# A nanobody against a DUF3168 domain-containing protein

The target is a DUF3168 domain-containing protein from Pectobacterium.

Target sequence: MTETDIYPLISDLANGHVYPYIIPLNSEGEPAISPPWIVFSFVSQPSADVLCGPAETTSSVQFDVYAKTIAQAREISNEVIAALLPLAPGNQMLTHGHDSDTGLYRTTAELQFID

Starting nanobody, numbered sequentially along the chain: AVQLQASGGGFVQPGGSLRLSCAASGFTIDYLAMGWFRQAPGKEREFVSAIKGFFDTTYYADSVKGRFTISRDNSKNTVYLQMNSLRAEDTATYYCARSDGGAEYQVRSPSGVDVWGQGTQVTVSS

This is the structural model for those sequences.
């Protein structure tokens, strides 16, 4: 599983501000887009040991939603999870916070996918 | 300052080809929603093509599908529009644009644009 499996499913969420790993930055190193936005990252892809046959790969993907309000961040995170249901995600964990560097609220969803 | 400079327009006969270039300055185009619009005299500005995202997803107006190809070169911070099989109805001022939002409906709309280039004239006539 790669970024090309995830992106098409969520690419229109958050006003289409969906990026792997890092958002676009201007020449001053500041966001080149307005909130809300989604950053997603493959944070681990361990393979299970098997005695014979192909190894099972589990992908943990983190979805960080940044928004001006926590309500918007939560709503968009729920839209992300719903849009990814066709990939049959396992174990999900939601974390909420406020990012002092951006002044934005953040909801982080970590989802697991078995390949 | 954020600027888009379109170039490569000109006079061409029907069936001919042109390649438009749009050089960006003051920001990097990498992964952003960039596009082309055009405006013929007496008409509203209309969508032509867009490219967006990490994977360069492309969109085209129905009137240009199969004839025009949008692309970009991030190392040159430049967006291109290759225009083939040109017709008289393609005559217009062509504007490079950066879209504020990246959803398909936003990139197709002039109201979704937050940065406009100065446009380059394309004239298709015998």
């Amino acid at each position: 599983m790669t970024e090309t499996d995830i992106y098409p499913l969520i690419s229109d969420l958050a006003n289409g501000h969906v990026y792997p790993y890092i958002i676009p930055l201007n020449s001053e190193g500041e966001p080149a887009i307005s909130p809300p936005w989604i950053v997603f990252s493959f944070v681990s892809q361990p393979s299970a040991d098997v005695l014979c046959g192909p190894a099972e790969t589990t992908s943990s993907v983190q979805f960080d939603v940044y928004a001006k309000t926590i309500a918007q961040a939560r709503e968009i995170s729920n839209e992300v999870i719903a849009a990814l249901l066709p990939l049959a995600p396992g174990n999900q964990m939601l974390t909420h916070g406020h990012d002092s560097d951006t002044g934005l609220y953040r909801t982080t969803a970590e989802l697991q996918f078995i390949d | 300052a954020v600027q888009l400079q379109a170039s490569g327009g000109g006079f061409v006969q029907p069936g001919g080809s042109l390649r438009l270039s749009c050089a960006a300055s003051g920001f990097t185009i990498d992964y952003l929603a960039m596009g082309w619009f055009r405006q013929a005299p007496g008409k509203e500005r209309e969508f032509v093509s867009a490219i967006k995202g990490f994977f360069d997803t492309t969109y085209y107006a129905d009137s240009v599908k199969g004839r025009f190809t949008i692309s970009r070169d991030n190392s040159k911070n430049t967006v291109y529009l290759q225009m083939n099989s040109l017709r008289a109805e393609d005559t217009a001022t062509y504007y490079c644009a950066r879209s504020d939002g990246g959803a398909e409906y936003q990139v197709r709309s002039p109201s979704g644009v937050d940065v406009w280039g100065q446009g380059t004239q394309v004239t298709v006539s015998s």

All structures and binding effects here are computed predictions, and none has been measured.

## CDR2 and CDR1

The first design makes two swaps in the binder's CDR2 loop, K52F and F55R. The predicted verdict on binding: worse than the start. In the starting nanobody, Lys52 forms a salt bridge with the target's Asp12, and Phe55 lies against the target's helical residues Glu3, Thr4 and Tyr7. The variant cannot be placed reliably, so its contacts are unknown. Phenylalanine cannot form the salt bridge, and arginine is probably a poor substitute for a hydrophobic ring, even near acidic Glu3. Either swap could be responsible, and neither is kept.

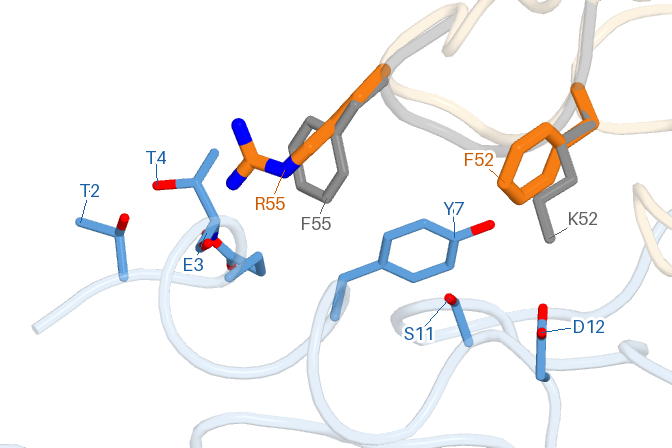
F55R and K52F are laid onto the earlier pose near target Glu3, Thr4, Tyr7 and Asp12, with old side chains gray, new ones orange and target residues blue. Dashes in these pictures mark polar contacts in a single prediction; the text counts only contacts that most of the models share.

Next come Y31S in CDR1 and Y59L in CDR2. Predicted binding goes up sharply. The binder's Tyr31 rests against Tyr19, on a target strand; Ser31 keeps that contact and adds a backbone hydrogen bond to it. Position 59 has no stable contact as either tyrosine or leucine. Elsewhere, the binder's Glu104 gains a backbone hydrogen bond to the target's Asp12, while Lys52 loses its salt bridge. A smaller residue at 31 may let CDR1 settle closer to the strand, though the paired swaps do not isolate that effect. This becomes the best design so far.

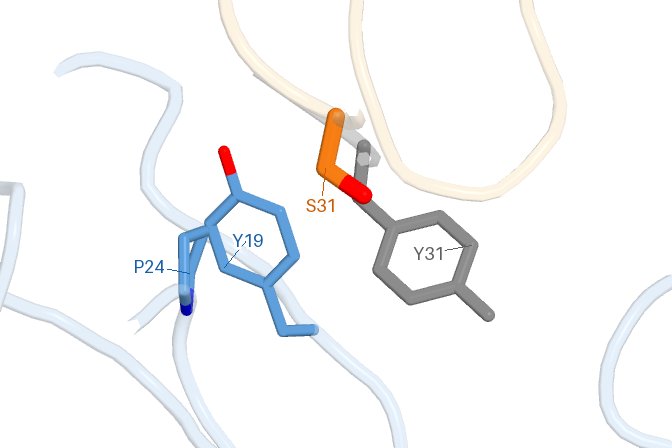
Y31S is shown with target Tyr19 and Pro24.

On that background, the next design tries L32K in CDR1 and Q106I in CDR3. With these swaps, the modelled interaction is severely undermined. Beforehand, the binder's Leu32 sits against the target's Pro24, and its Gln106 against the target's Asn15. Afterwards no dependable binding arrangement emerges. Each swap plausibly creates a mismatch, with a charge facing a nonpolar proline ring and a hydrocarbon facing a polar amide. Both are dropped.

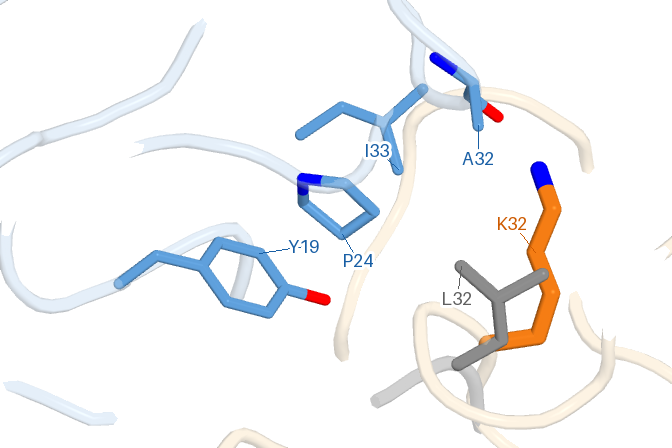
L32K is laid onto the earlier pose beside target Tyr19, Pro24, Ala32 and Ile33.

## Around the target's Asn15 and Pro20

The single swap G102H, in CDR3, probably lowers affinity, according to the model. The binder's Gly102 makes a backbone-to-backbone hydrogen bond with Asn15, in a target loop. His102 preserves it, leans on the target's Gly16 and His17, and hydrogen-bonds to its Tyr19. These added contacts do not explain the loss. Fitting a bulky polar ring here may cost more, in strain or lost hydration, than the contacts repay. Glycine stays.

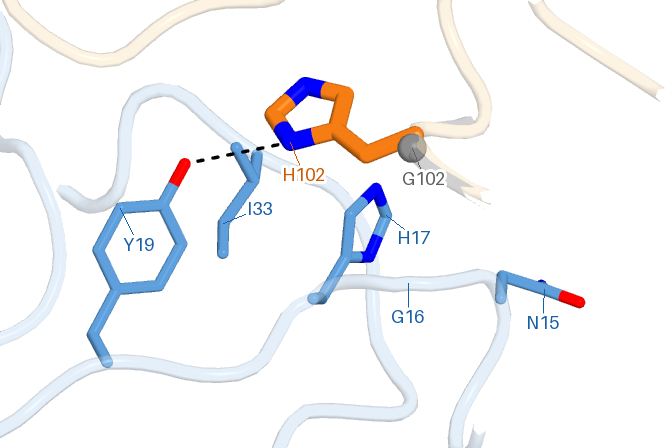
G102H is shown with target Asn15, Gly16, His17, Tyr19 and Ile33.

At the same position, G102A has a favorable predicted effect on binding. Ala102 retains the backbone bond to the target's Asn15 and adds contact with its Gly16. A methyl group may fill a small space without the cost of burying histidine, and alanine also restricts a backbone that glycine leaves flexible. The best design so far now carries Y31S, Y59L and G102A.

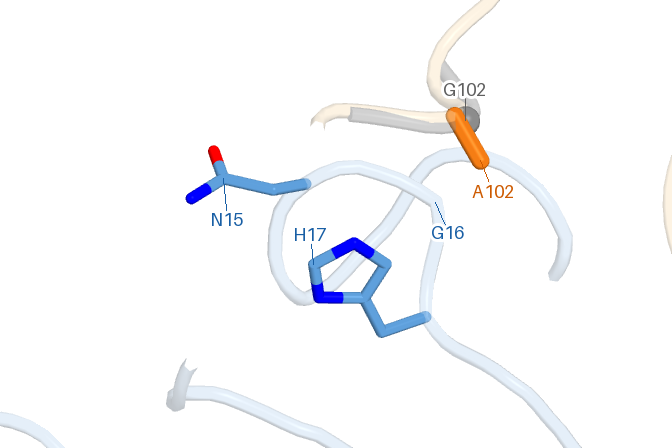
G102A is shown beside target Asn15, Gly16 and His17.

After G53P and F54H in CDR2, computed binding deteriorates greatly. The binder's Gly53 only grazes the target's Tyr7 and Tyr19, while its Phe54 rests on the target's Pro20. The variant has no trustworthy placement to compare with this. Proline may forbid a loop shape that glycine allows, and histidine offers Pro20 a more polar partner than phenylalanine does. The two explanations cannot be separated, and neither swap is kept.

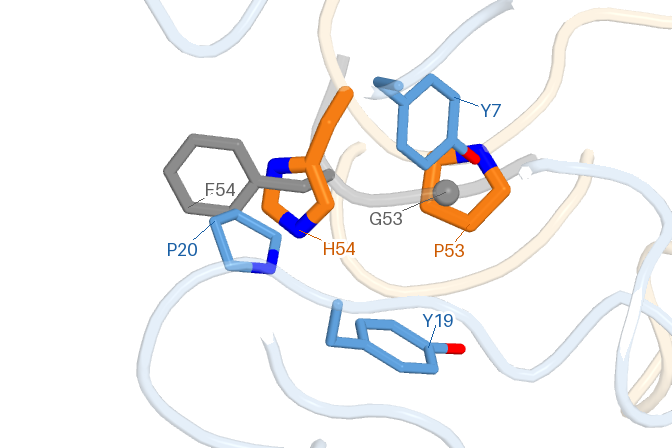
F54H and G53P are shown with target Tyr7, Tyr19 and Pro20.

## CDR3 along the target's His17 loop

The next design combines L59Y, which restores the original tyrosine, with D100E in CDR3. The predicted verdict on binding: improved. Tyr59 brushes the target's Asp12, where leucine has no stable contact. The binder's Asp100 has a backbone hydrogen bond to the target's His17 and a hydrogen bond to its Ser34; Glu100 keeps only the bond to His17. Meanwhile, the binder's Lys52 gains a hydrogen bond to the backbone of the target's Ser11.

The local contacts do not clearly explain the gain, which may reflect a small shift across the interface. Both swaps are carried forward, so the best design so far differs from the start by Y31S, D100E and G102A.

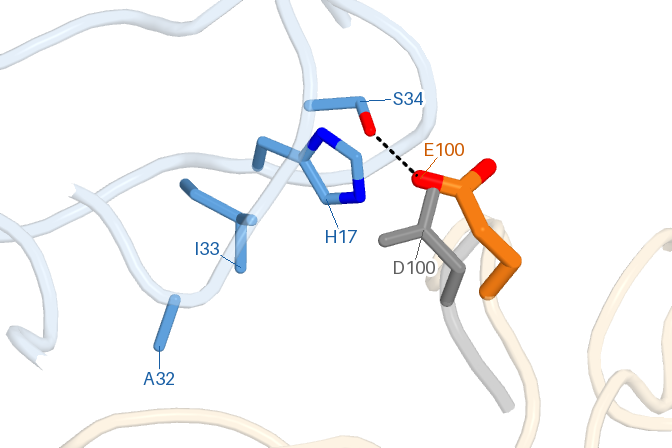
D100E is shown with target His17, Ala32, Ile33 and Ser34.

Now consider S31W with A102Y. Predicted binding goes down steeply. Trp31 keeps serine's contacts with the target's Tyr19 and extends over its Ile22, Ile23 and Pro24. Tyr102 keeps alanine's contacts and also reaches the target's His17 and Ile33. However, the binder's Lys52 loses its bond to the target's Ser11. Large rings may prop the binder out of position even as they touch more surface, a reading that also fits Tyr31 and His102. Serine and alanine stay.

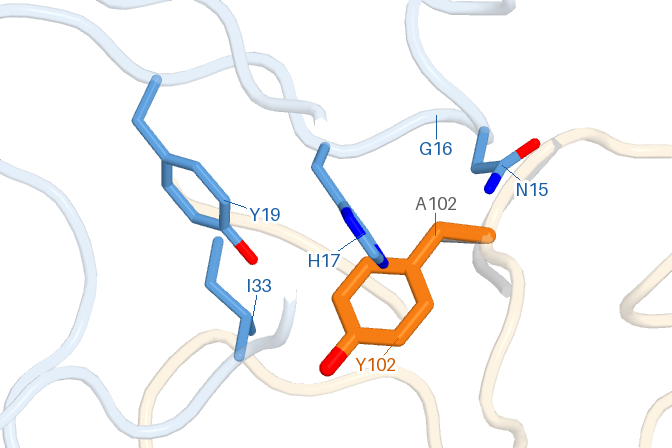
A102Y is shown with target Asn15, Gly16, His17, Tyr19 and Ile33.

With Y105T in CDR3, the modelled interaction is essentially undisturbed. The binder's Tyr105 only skims the target's Asn15, and Thr105 makes no lasting contact. The ring therefore seems to contribute little to the interface. With no clear gain, the swap is not adopted.

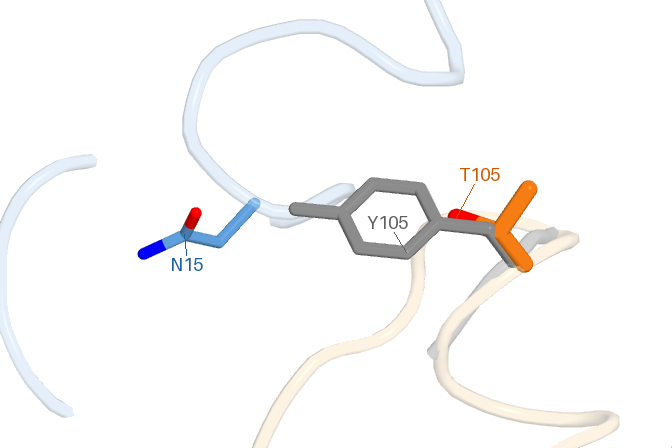
Y105T is shown near target Asn15.

The pair D30F and E100Q probably lowers affinity, the model indicates. The binder's Asp30 lightly touches the target's Pro24, whereas Phe30 finds no steady partner. Gln100 keeps the backbone bond to the target's His17. Such small contact changes leave the result unexplained. Each swap removes a negative charge, and one may leave a hydrophobic ring exposed, but which matters is unknown. The best design so far stands.

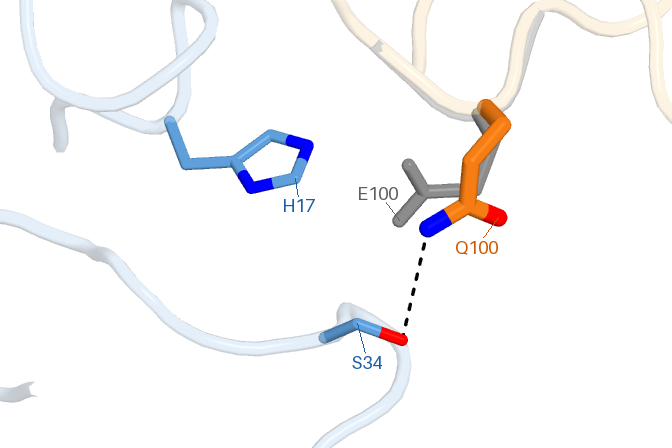
E100Q is shown with target His17 and Ser34.

## The aromatic residues of CDR2

After F55Y in CDR2 and A103I in CDR3, expected binding deteriorates sharply. In the best design so far, Phe55 nestles among the target's Glu3, Thr4, Tyr7 and Pro20. The binder's Ala103 lies against the target's Asp12 and bonds backbone to backbone with its Asn15. The model cannot position the variant with confidence. Both sites may be too snug for extra atoms, whether tyrosine's polar hydroxyl or isoleucine's branched side chain, although just one could account for the loss. Neither swap is kept.

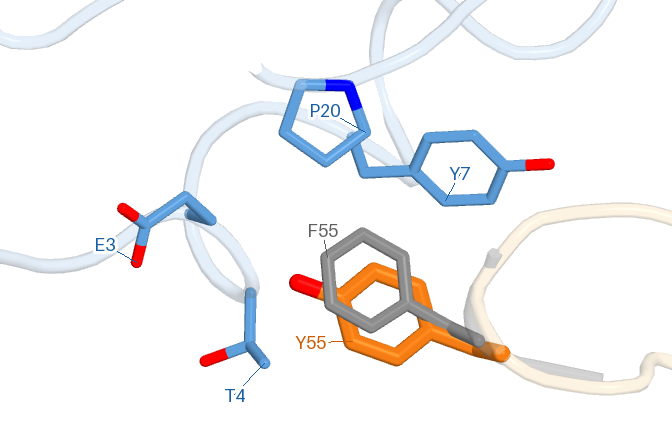
F55Y is shown among target Glu3, Thr4, Tyr7 and Pro20.

Another design pairs F54L with E100N. The predicted verdict on binding: much worse. Leu54 still touches the target's Pro20, and Asn100 still makes the backbone bond to its His17, so the contacts alone give no explanation. Aromatic rings often stack well on proline, and leucine may reproduce the contact without its quality. Asparagine, like glutamine before it, also removes the charge at 100. Phenylalanine and glutamate stay.

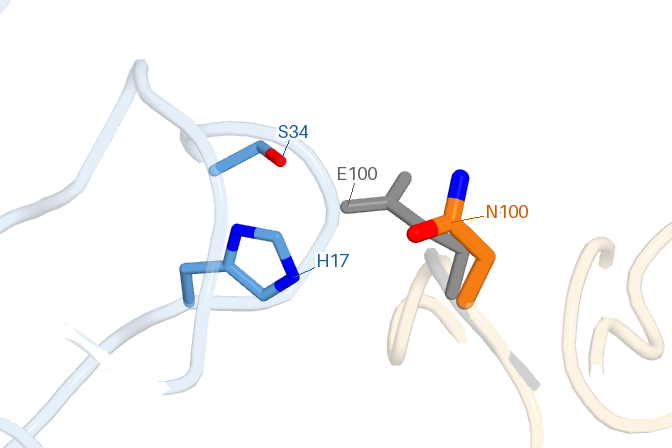
E100N is shown with target His17 and Ser34.

## CDR1 and the target's Asp12 region

Next are S31P in CDR1 and Y105W in CDR3. Predicted binding goes down. Pro31 touches the target's Tyr19 and Pro24 but lacks serine's backbone hydrogen bond to Tyr19. Trp105 loses tyrosine's faint contact with the target's Asn15, and the binder's Phe54 gains contact with Tyr19. Proline has no backbone NH and constrains the loop, which could explain the missing bond and the decline, though tryptophan may contribute. Both swaps are dropped.

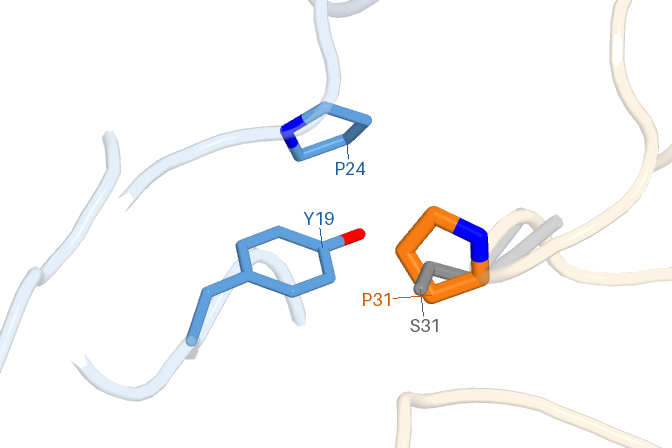
S31P is shown beside target Tyr19 and Pro24.

With K52T and A103I, the computed interaction is heavily undermined. In the best design so far, Lys52 bonds to the backbone of the target's Ser11 and again shows a salt bridge with Asp12, the target residue on which Ala103 rests. No reliable complex is obtained for the variant. Threonine is uncharged and probably too short to replace lysine, while isoleucine may crowd Asp12. Both designs containing A103I fare badly, but it is never tested alone. Neither swap is adopted.

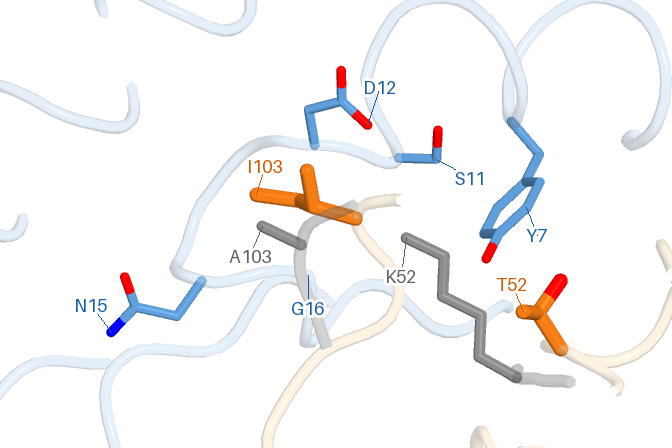
A103I and K52T are shown with target Tyr7, Ser11, Asp12, Asn15 and Gly16.

Per the model, D30E in CDR1 probably leaves affinity about the same. Aspartate and glutamate alike make only glancing contact with the target's Pro24. Lengthening a peripheral side chain while keeping its charge seems to matter little, and Asp30 stays.

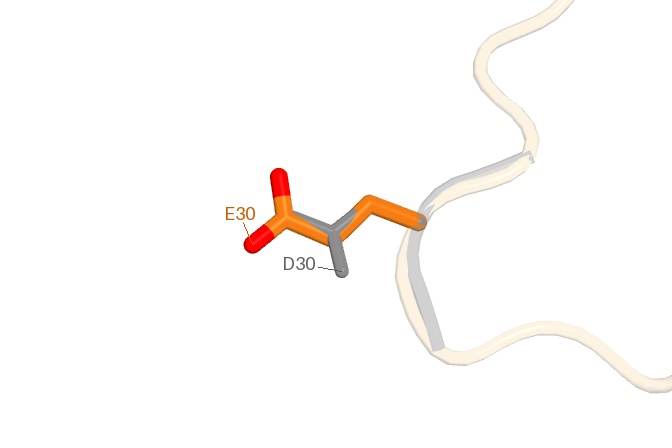
D30E is shown with no target residue close enough to be drawn.

## The interface as a whole

The best design overall carries Y31S, D100E and G102A. It is predicted to bind far better than the start, and its interface is modelled with confidence.

Final sequence: AVQLQASGGGFVQPGGSLRLSCAASGFTIDSLAMGWFRQAPGKEREFVSAIKGFFDTTYYADSVKGRFTISRDNSKNTVYLQMNSLRAEDTATYYCARSEGAAEYQVRSPSGVDVWGQGTQVTVSS

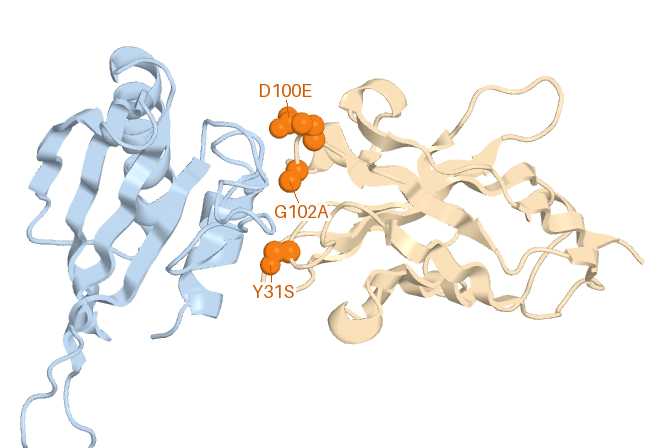
The final complex is shown with the target pale blue, the binder pale orange and the side chains changed by Y31S, D100E and G102A as orange spheres.

In CDR1, the predictions favor a small residue at 31 that permits the backbone bond to the target's Tyr19, as serine does, and nonpolar Leu32 against the target's Pro24. In CDR2, they favor long, positive Lys52 beside the target's Ser11 and Asp12, with Phe54 on its Pro20 and Phe55 against its Glu3, Thr4, Tyr7 and Pro20.

CDR3 works largely through backbone hydrogen bonds: Glu100 to the target's His17, Ala102 and Ala103 to its Asn15, and Glu104 to its Asp12, despite their like charges. The binder's Gln106 also rests against Asn15. Here the predictions favor an acidic residue at 100 and alanine at 102 and 103. Only the preference at 102 is isolated by single swaps; the others are inferred from pairs. Binder positions 30 and 105 tolerate the single swaps tried.

The predictions argue against bulky rings at 31 and 102, proline at 31 or 53, branching at 103, loss of charge at 52 or 100, and more polar replacements at 32, 54 and 55. Overall, they favor small side chains where the binder's backbone meets the target, flanked by well-fitted hydrophobic ones.